Q: What is the target, and where is the site?

A: It is an ARMC9 CTLH-like domain-containing protein from flowering plants (Mesangiospermae), possibly just one domain of it. The site is mostly helical and takes in a loop near the N-terminus.

Q: Here is the target sequence: MVLITTFSKLEVSILRYYIVQAVQFGRKDKLTEFFGIYGNDLLQSGQDWTPWFAIPYLKNPSLDPQFRVYFSREWFDALHLSFRNFLSEIFNGTHILQQKLCLMF

The starting binder is this nanobody: QVQLVESGGGLVQAGDSLRLSCAASGRASSSLFMGWFRQAPGKERERVASIFTLVSVTDYADSVKGRFTISRDNAKRTLYLQMNTLKPEDTAVYYCAARRLGSGPYWGQGTQVTVSS

How should I read your answers?

A: However plausible they seem, the structures and binding effects are computed, not measured. Numbering runs sequentially along each chain, with no antibody scheme, and every change is in the binder.

Q: With valine in place of Ser30, glutamate in place of Asp59 and leucine in place of Ser103, is the predicted binding stronger or weaker?

A: Stronger, and this mutant becomes the current lead. In CDR1, Ser30 touches target Tyr38 and Asp41, while valine reaches Phe7 and Asp41, plausibly giving that phenyl ring a nonpolar partner. Glu59 in CDR2 newly reaches target Thr94, and position 103 in CDR3 makes no lasting contact either way. This mutant alone cannot show which change helps.

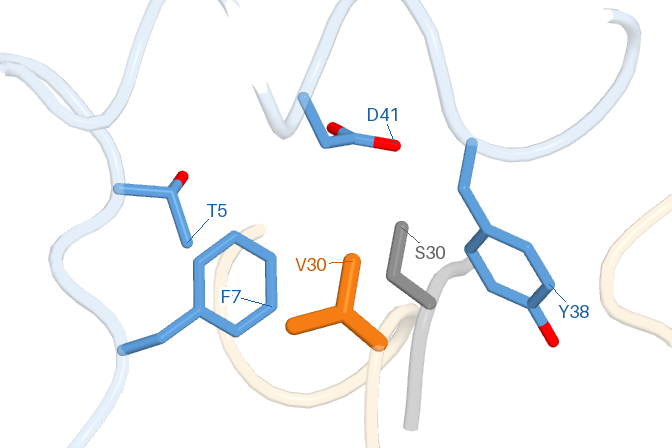
Valine (orange) in place of Ser30 (gray), with target Thr5, Phe7, Tyr38 and Asp41 in blue. Only one of the repeated predictions is pictured each time, with dashes for its possible hydrogen bonds; the text counts only contacts that most of the models share.

Q: True or false: serine in place of Phe52 strengthens predicted binding.

A: False; it is predicted to weaken. This CDR2 ring rests against target Leu101 and Met104, whereas serine finds no stable partner. A small polar group probably leaves that greasy surface uncovered.

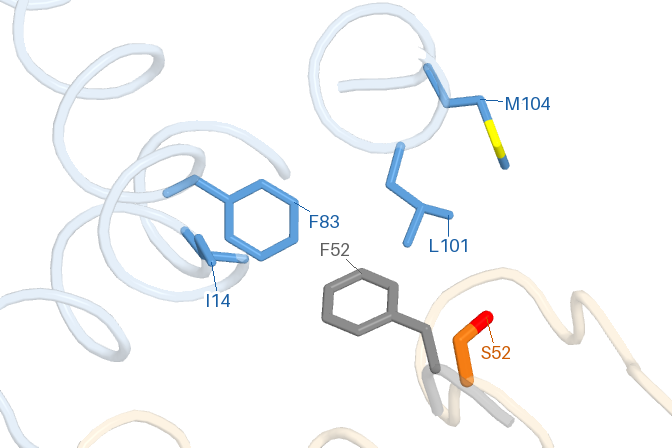
Serine in place of Phe52, with target Ile14, Phe83, Leu101 and Met104.

Q: Explain what alanine in place of the binder's Leu101 does.

A: It enhances predicted binding and joins the current lead. This CDR3 residue keeps its backbone hydrogen bond to target Ser8 and its packing against Leu10 and Phe86, but lets go of Glu11. Binder Leu32 and Phe52 gain contacts with target Leu15 and Ile14 respectively, so less bulk may let the other loops settle closer.

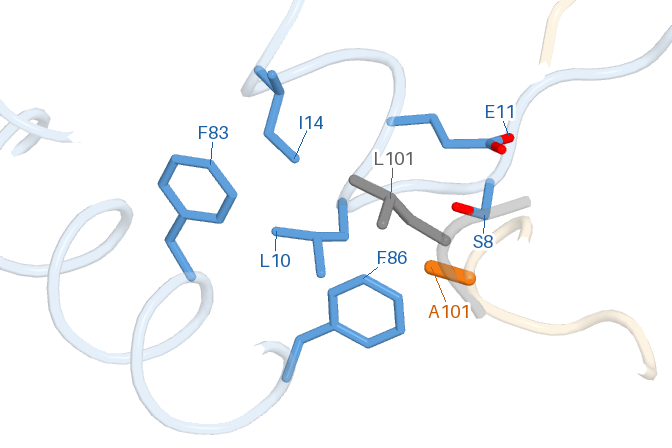
Alanine in place of binder Leu101, with target Ser8, Leu10, Glu11 and Phe86.

Q: Does isoleucine in place of Phe33 hurt?

A: Yes, it badly hurts predicted binding. Phe33 in CDR1 nestles among target Phe83, Phe86, Leu87 and Phe91. Isoleucine meets only target Phe7, and the binder shifts. A shorter, branched side chain apparently cannot stand in for a flat ring in this aromatic cluster.

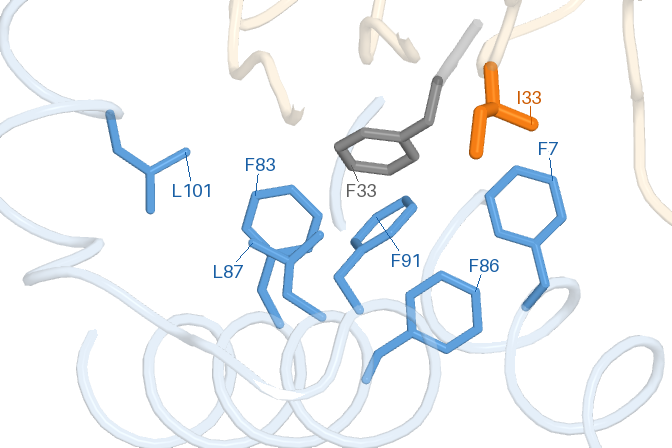
Isoleucine in place of Phe33, with target Phe7, Phe83, Phe86, Leu87 and Phe91.

Q: With isoleucine in place of Phe33, aspartate in place of Glu59 and leucine in place of Ala101, does binding go down?

A: Yes, it is predicted to fall steeply. Ile33 touches just target Phe86 and Ile90, Asp59 meets target Phe91 instead of Thr94, and binder Leu101 regains target Glu11. The lost ring is a likely contributor, since that change is so costly alone.

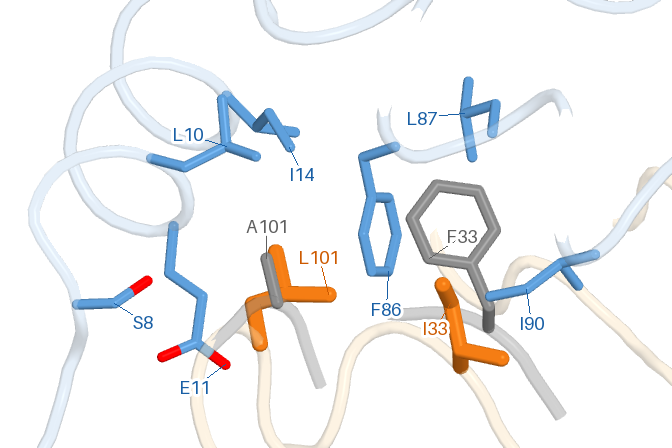
Leucine in place of Ala101 and isoleucine in place of Phe33, with target Leu10, Glu11, Phe86 and Ile90.

Q: With serine in place of Val30, would you expect a stronger or weaker binder?

A: A much weaker one is expected. Valine lies against target Thr5, Phe7 and Asp41, while serine only grazes the last two. This reversal isolates the value of Val30, which probably comes from nonpolar packing against the target's N-terminal loop.

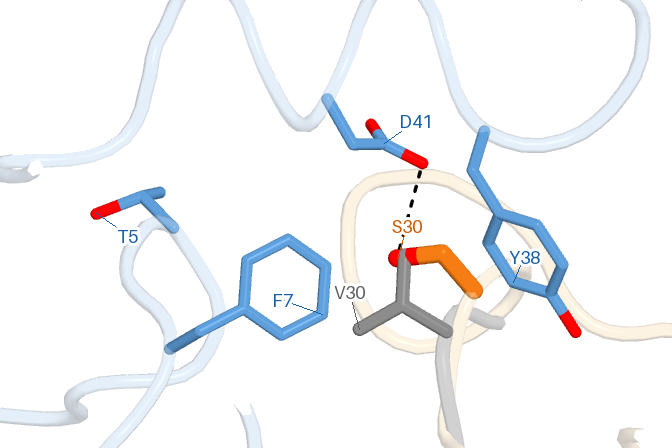
Serine in place of Val30, with target Thr5, Phe7, Tyr38 and Asp41.

Q: True or false: tryptophan in place of Leu54 improves modelled binding.

A: False; modelled binding is far weaker. Leu54 in CDR2 fits among target Leu15, Tyr18, Phe34 and Tyr38. Tryptophan keeps these and adds Ile37, but the binder moves and its Phe33 loses target Phe83. The big ring seems to fit only at the expense of packing elsewhere.

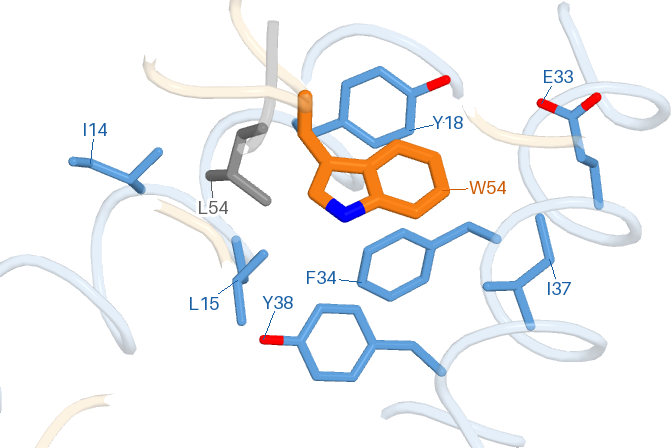
Tryptophan in place of Leu54, with target Leu15, Tyr18, Phe34, Ile37 and Tyr38.

Q: Explain the effect of methionine in place of Leu32, methionine in place of Phe52 and phenylalanine in place of Leu54.

A: Together they severely impair predicted binding. The original residues, in CDR1 and CDR2, cover a hydrophobic surface that includes target Ile14, Leu15 and Tyr18. The mutant cannot be placed reliably, so contacts cannot explain the loss.

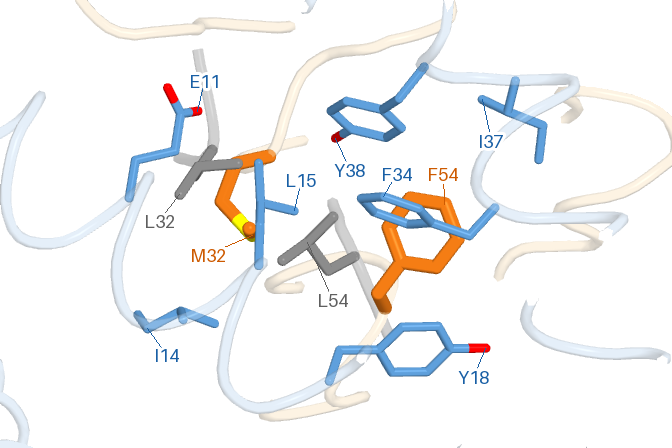
Phenylalanine in place of Leu54 and methionine in place of Leu32, with target Ile14, Leu15, Tyr18 and Phe34.

Q: Does alanine in place of Val57 hurt?

A: No, it helps predicted binding, and the current lead takes it on. Valine in CDR2 touches target Leu97, Lys100 and Leu101; alanine keeps only Lys100. However, binder Glu59 gains hydrogen bonds to the backbone of target His95 and Ile96, and binder Phe52 reaches target Phe83. Trimming this side chain may make room for its neighbors to engage.

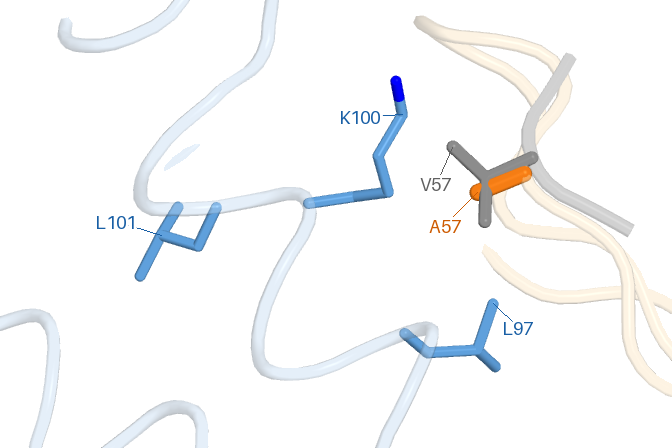
Alanine in place of Val57, with target Leu97, Lys100 and Leu101.

Q: With glutamine in place of Arg27, isoleucine in place of Val30 and serine in place of Arg100, does binding drop?

A: Yes, it is computed to drop. In CDR1, Gln27 replaces marginal contacts with a hydrogen bond to the backbone of target Thr6, and Ile30 keeps valine's partners. In CDR3, Ser100 loses arginine's hydrogen bond to that backbone and its salt bridge with target Glu11. That loss may dominate, though the changes are not separated.

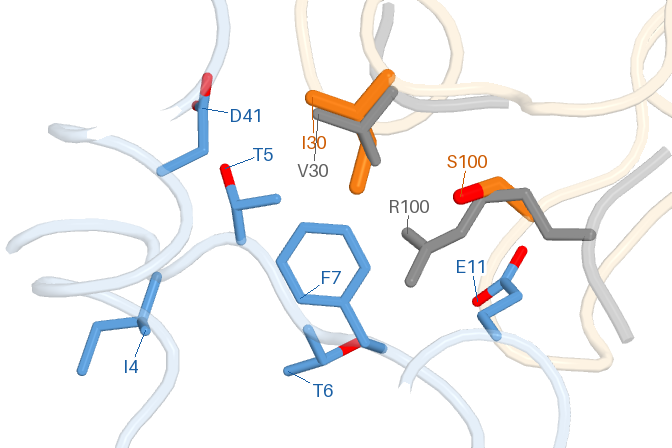
Isoleucine in place of Val30 and serine in place of Arg100, with target Thr6, Phe7, Glu11 and Asp41.

Q: Would asparagine in place of Val30 make predicted binding stronger or weaker?

A: Weaker. Asparagine still touches target Phe7 and adds a hydrogen bond to Asp41, but loses Thr5, while binder Glu59 loses its bonds to the target backbone. The new bond may not repay the cost of taking a polar amide out of water.

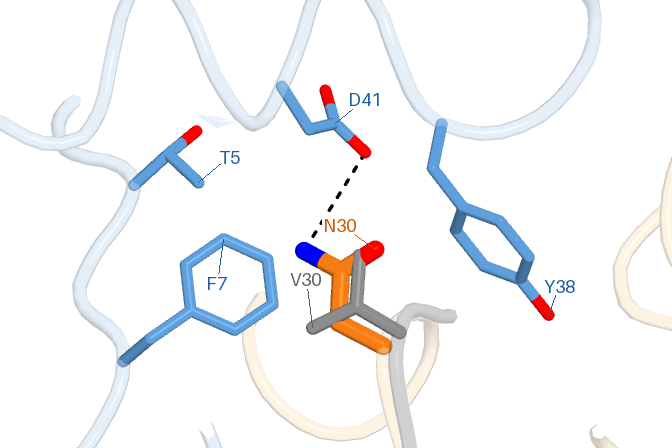
Asparagine in place of Val30, with target Thr5, Phe7, Tyr38 and Asp41.

Q: True or false: tyrosine in place of Arg100 strengthens computed binding.

A: False; computed binding is much weaker. Tyrosine merely brushes target Glu11 and Phe86, giving up the salt bridge to Glu11 and the hydrogen bond to the Thr6 backbone. This acidic spot appears to want arginine's reach and positive charge.

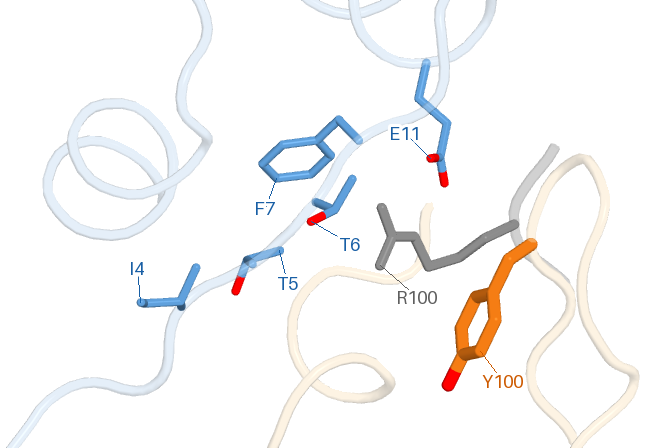
Tyrosine in place of Arg100, with target Thr6, Phe7 and Glu11.

Q: Explain what leucine in place of Ala101 does on its own.

A: It impairs predicted binding. Leucine recovers packing and a backbone hydrogen bond with target Glu11, but binder Leu32 loses target Leu15, and binder Phe33 loses target Ile14. Again, bulk here seems to buy local contact while loosening the hydrophobic center.

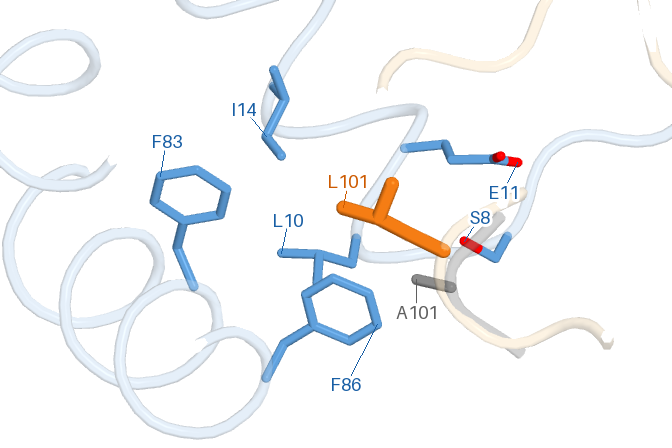
Leucine in place of Ala101, with target Ser8, Leu10, Glu11 and Phe86.

Q: Does leucine in place of Phe33 hurt?

A: Yes, predicted binding suffers greatly. In the current lead, the ring contacts target Ile14, Phe83, Phe86, Leu87 and Phe91. Leucine only skims target Phe7 and Ile90, and the binder sits differently. As with isoleucine, being hydrophobic seems insufficient without the ring's shape.

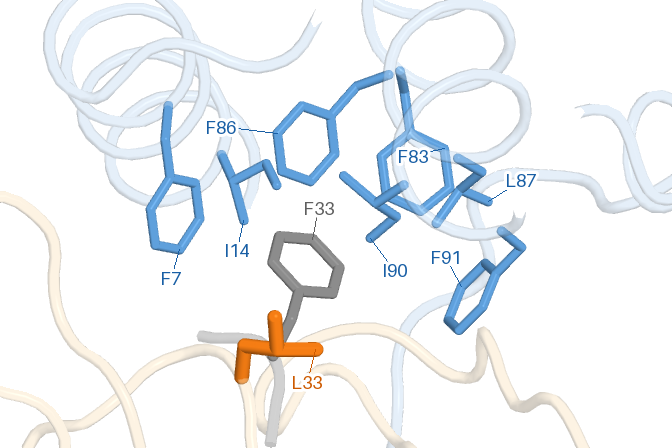
Leucine in place of Phe33, with target Phe7, Phe83, Phe86, Ile90 and Phe91.

Q: With tyrosine in place of Thr53, phenylalanine in place of Thr58 and leucine in place of Arg100, does binding go down?

A: Yes, it is predicted to fall sharply. Both CDR2 threonines make only glancing contact, Thr53 with target Tyr38 and Thr58 with target Ile96 and Leu97. Leucine cannot form arginine's salt bridge, but with no trustworthy model of this complex, each change's share is unclear.

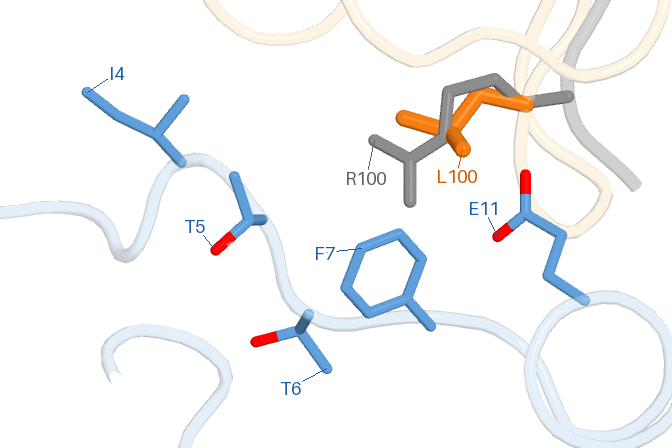
Leucine in place of Arg100, laid onto the current lead's pose, with target Thr6, Phe7 and Glu11.

Q: With threonine in place of Leu54, would you expect stronger or weaker binding?

A: Far weaker, by prediction. Leucine sits against target Leu15, Tyr18 and Phe34. Threonine may be too short and polar for that patch, though no dependable bound arrangement emerges to show it.

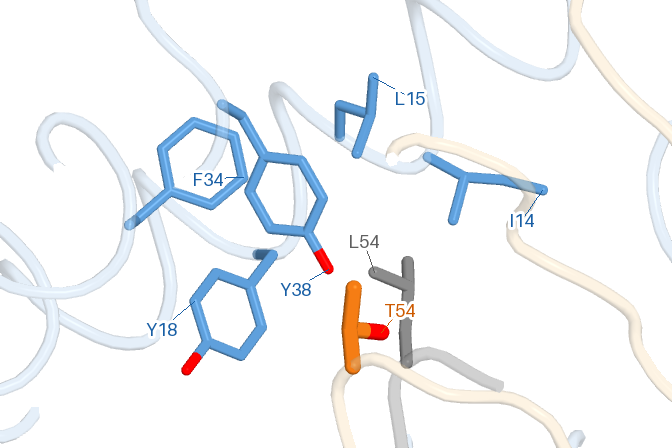
Threonine in place of Leu54, with target Leu15, Tyr18, Phe34 and Tyr38.

Q: True or false: leucine in place of Phe52, tryptophan in place of Ala101 and serine in place of Gly102 strengthen predicted binding.

A: False; it is predicted to weaken greatly. In the current lead, Phe52 contacts target Ile14, Phe83 and Met104, Ala101 lies against target Leu10 and Phe86, and Gly102 scarcely reaches target Ser8. Crowding by tryptophan is conceivable, but the mutant's placement is too uncertain to single out a cause.

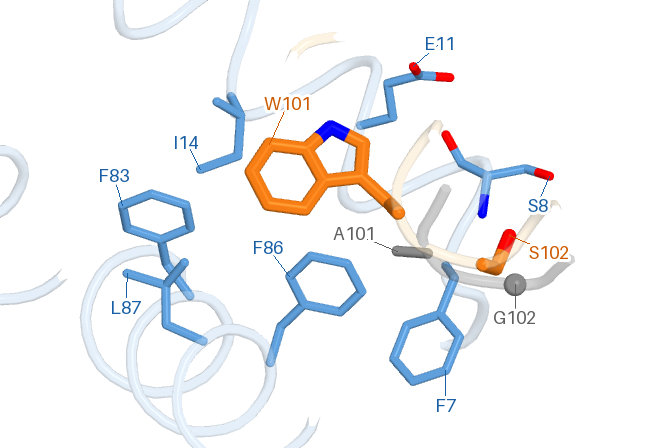
Tryptophan in place of Ala101 and serine in place of Gly102, with target Ser8, Glu11, Ile14 and Phe86.

Q: Explain what tyrosine in place of Phe33 does.

A: It impairs modelled binding, though less drastically than leucine or isoleucine. Tyrosine keeps target Leu87 and Phe91 and adds Leu97, but loses Ile14, Phe83 and Phe86. The ring probably preserves part of the fit, while its hydroxyl suits the oily cluster poorly.

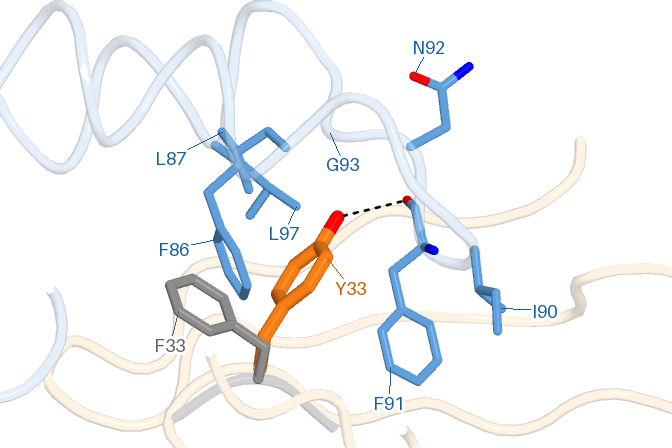
Tyrosine in place of Phe33, with target Phe86, Leu87, Phe91 and Leu97.

Q: Which design comes out best overall?

A: The current lead, which differs from the start by Val30, Ala57, Glu59, Ala101 and Leu103. It is predicted to bind far better than the starting nanobody, with a confidently modelled interface. Its sequence is: QVQLVESGGGLVQAGDSLRLSCAASGRASVSLFMGWFRQAPGKERERVASIFTLVSATEYADSVKGRFTISRDNAKRTLYLQMNTLKPEDTAVYYCAARRAGLGPYWGQGTQVTVSS

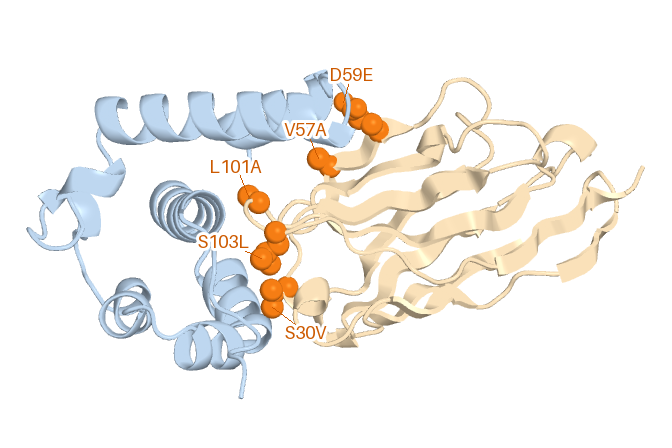
The whole final complex, with the target pale blue, the binder pale orange and side chains that differ from the start as orange spheres.

Q: What does this target want from a binder?

A: The predictions favor a closely fitted hydrophobic center: phenylalanine at binder position 33 for the target's aromatic cluster, another at 52, and a medium-sized leucine at 54. Around it they favor nonpolar valine at 30, against target Thr5 and Phe7, and arginine at 100, paired with target Glu11. Small alanines at 57 and 101 seem to let neighboring residues engage. Binder Glu59 bonds to the target backbone, though its contribution is never isolated, and Leu103 has no evident role.

The predictions disfavor removing the rings at 33 and 52, adding a hydroxyl at 33, putting polar residues at 30 or 54, losing the charge at 100, and adding bulk at 54 or 101. An extra local contact appears to be worth little when it disturbs the packing elsewhere.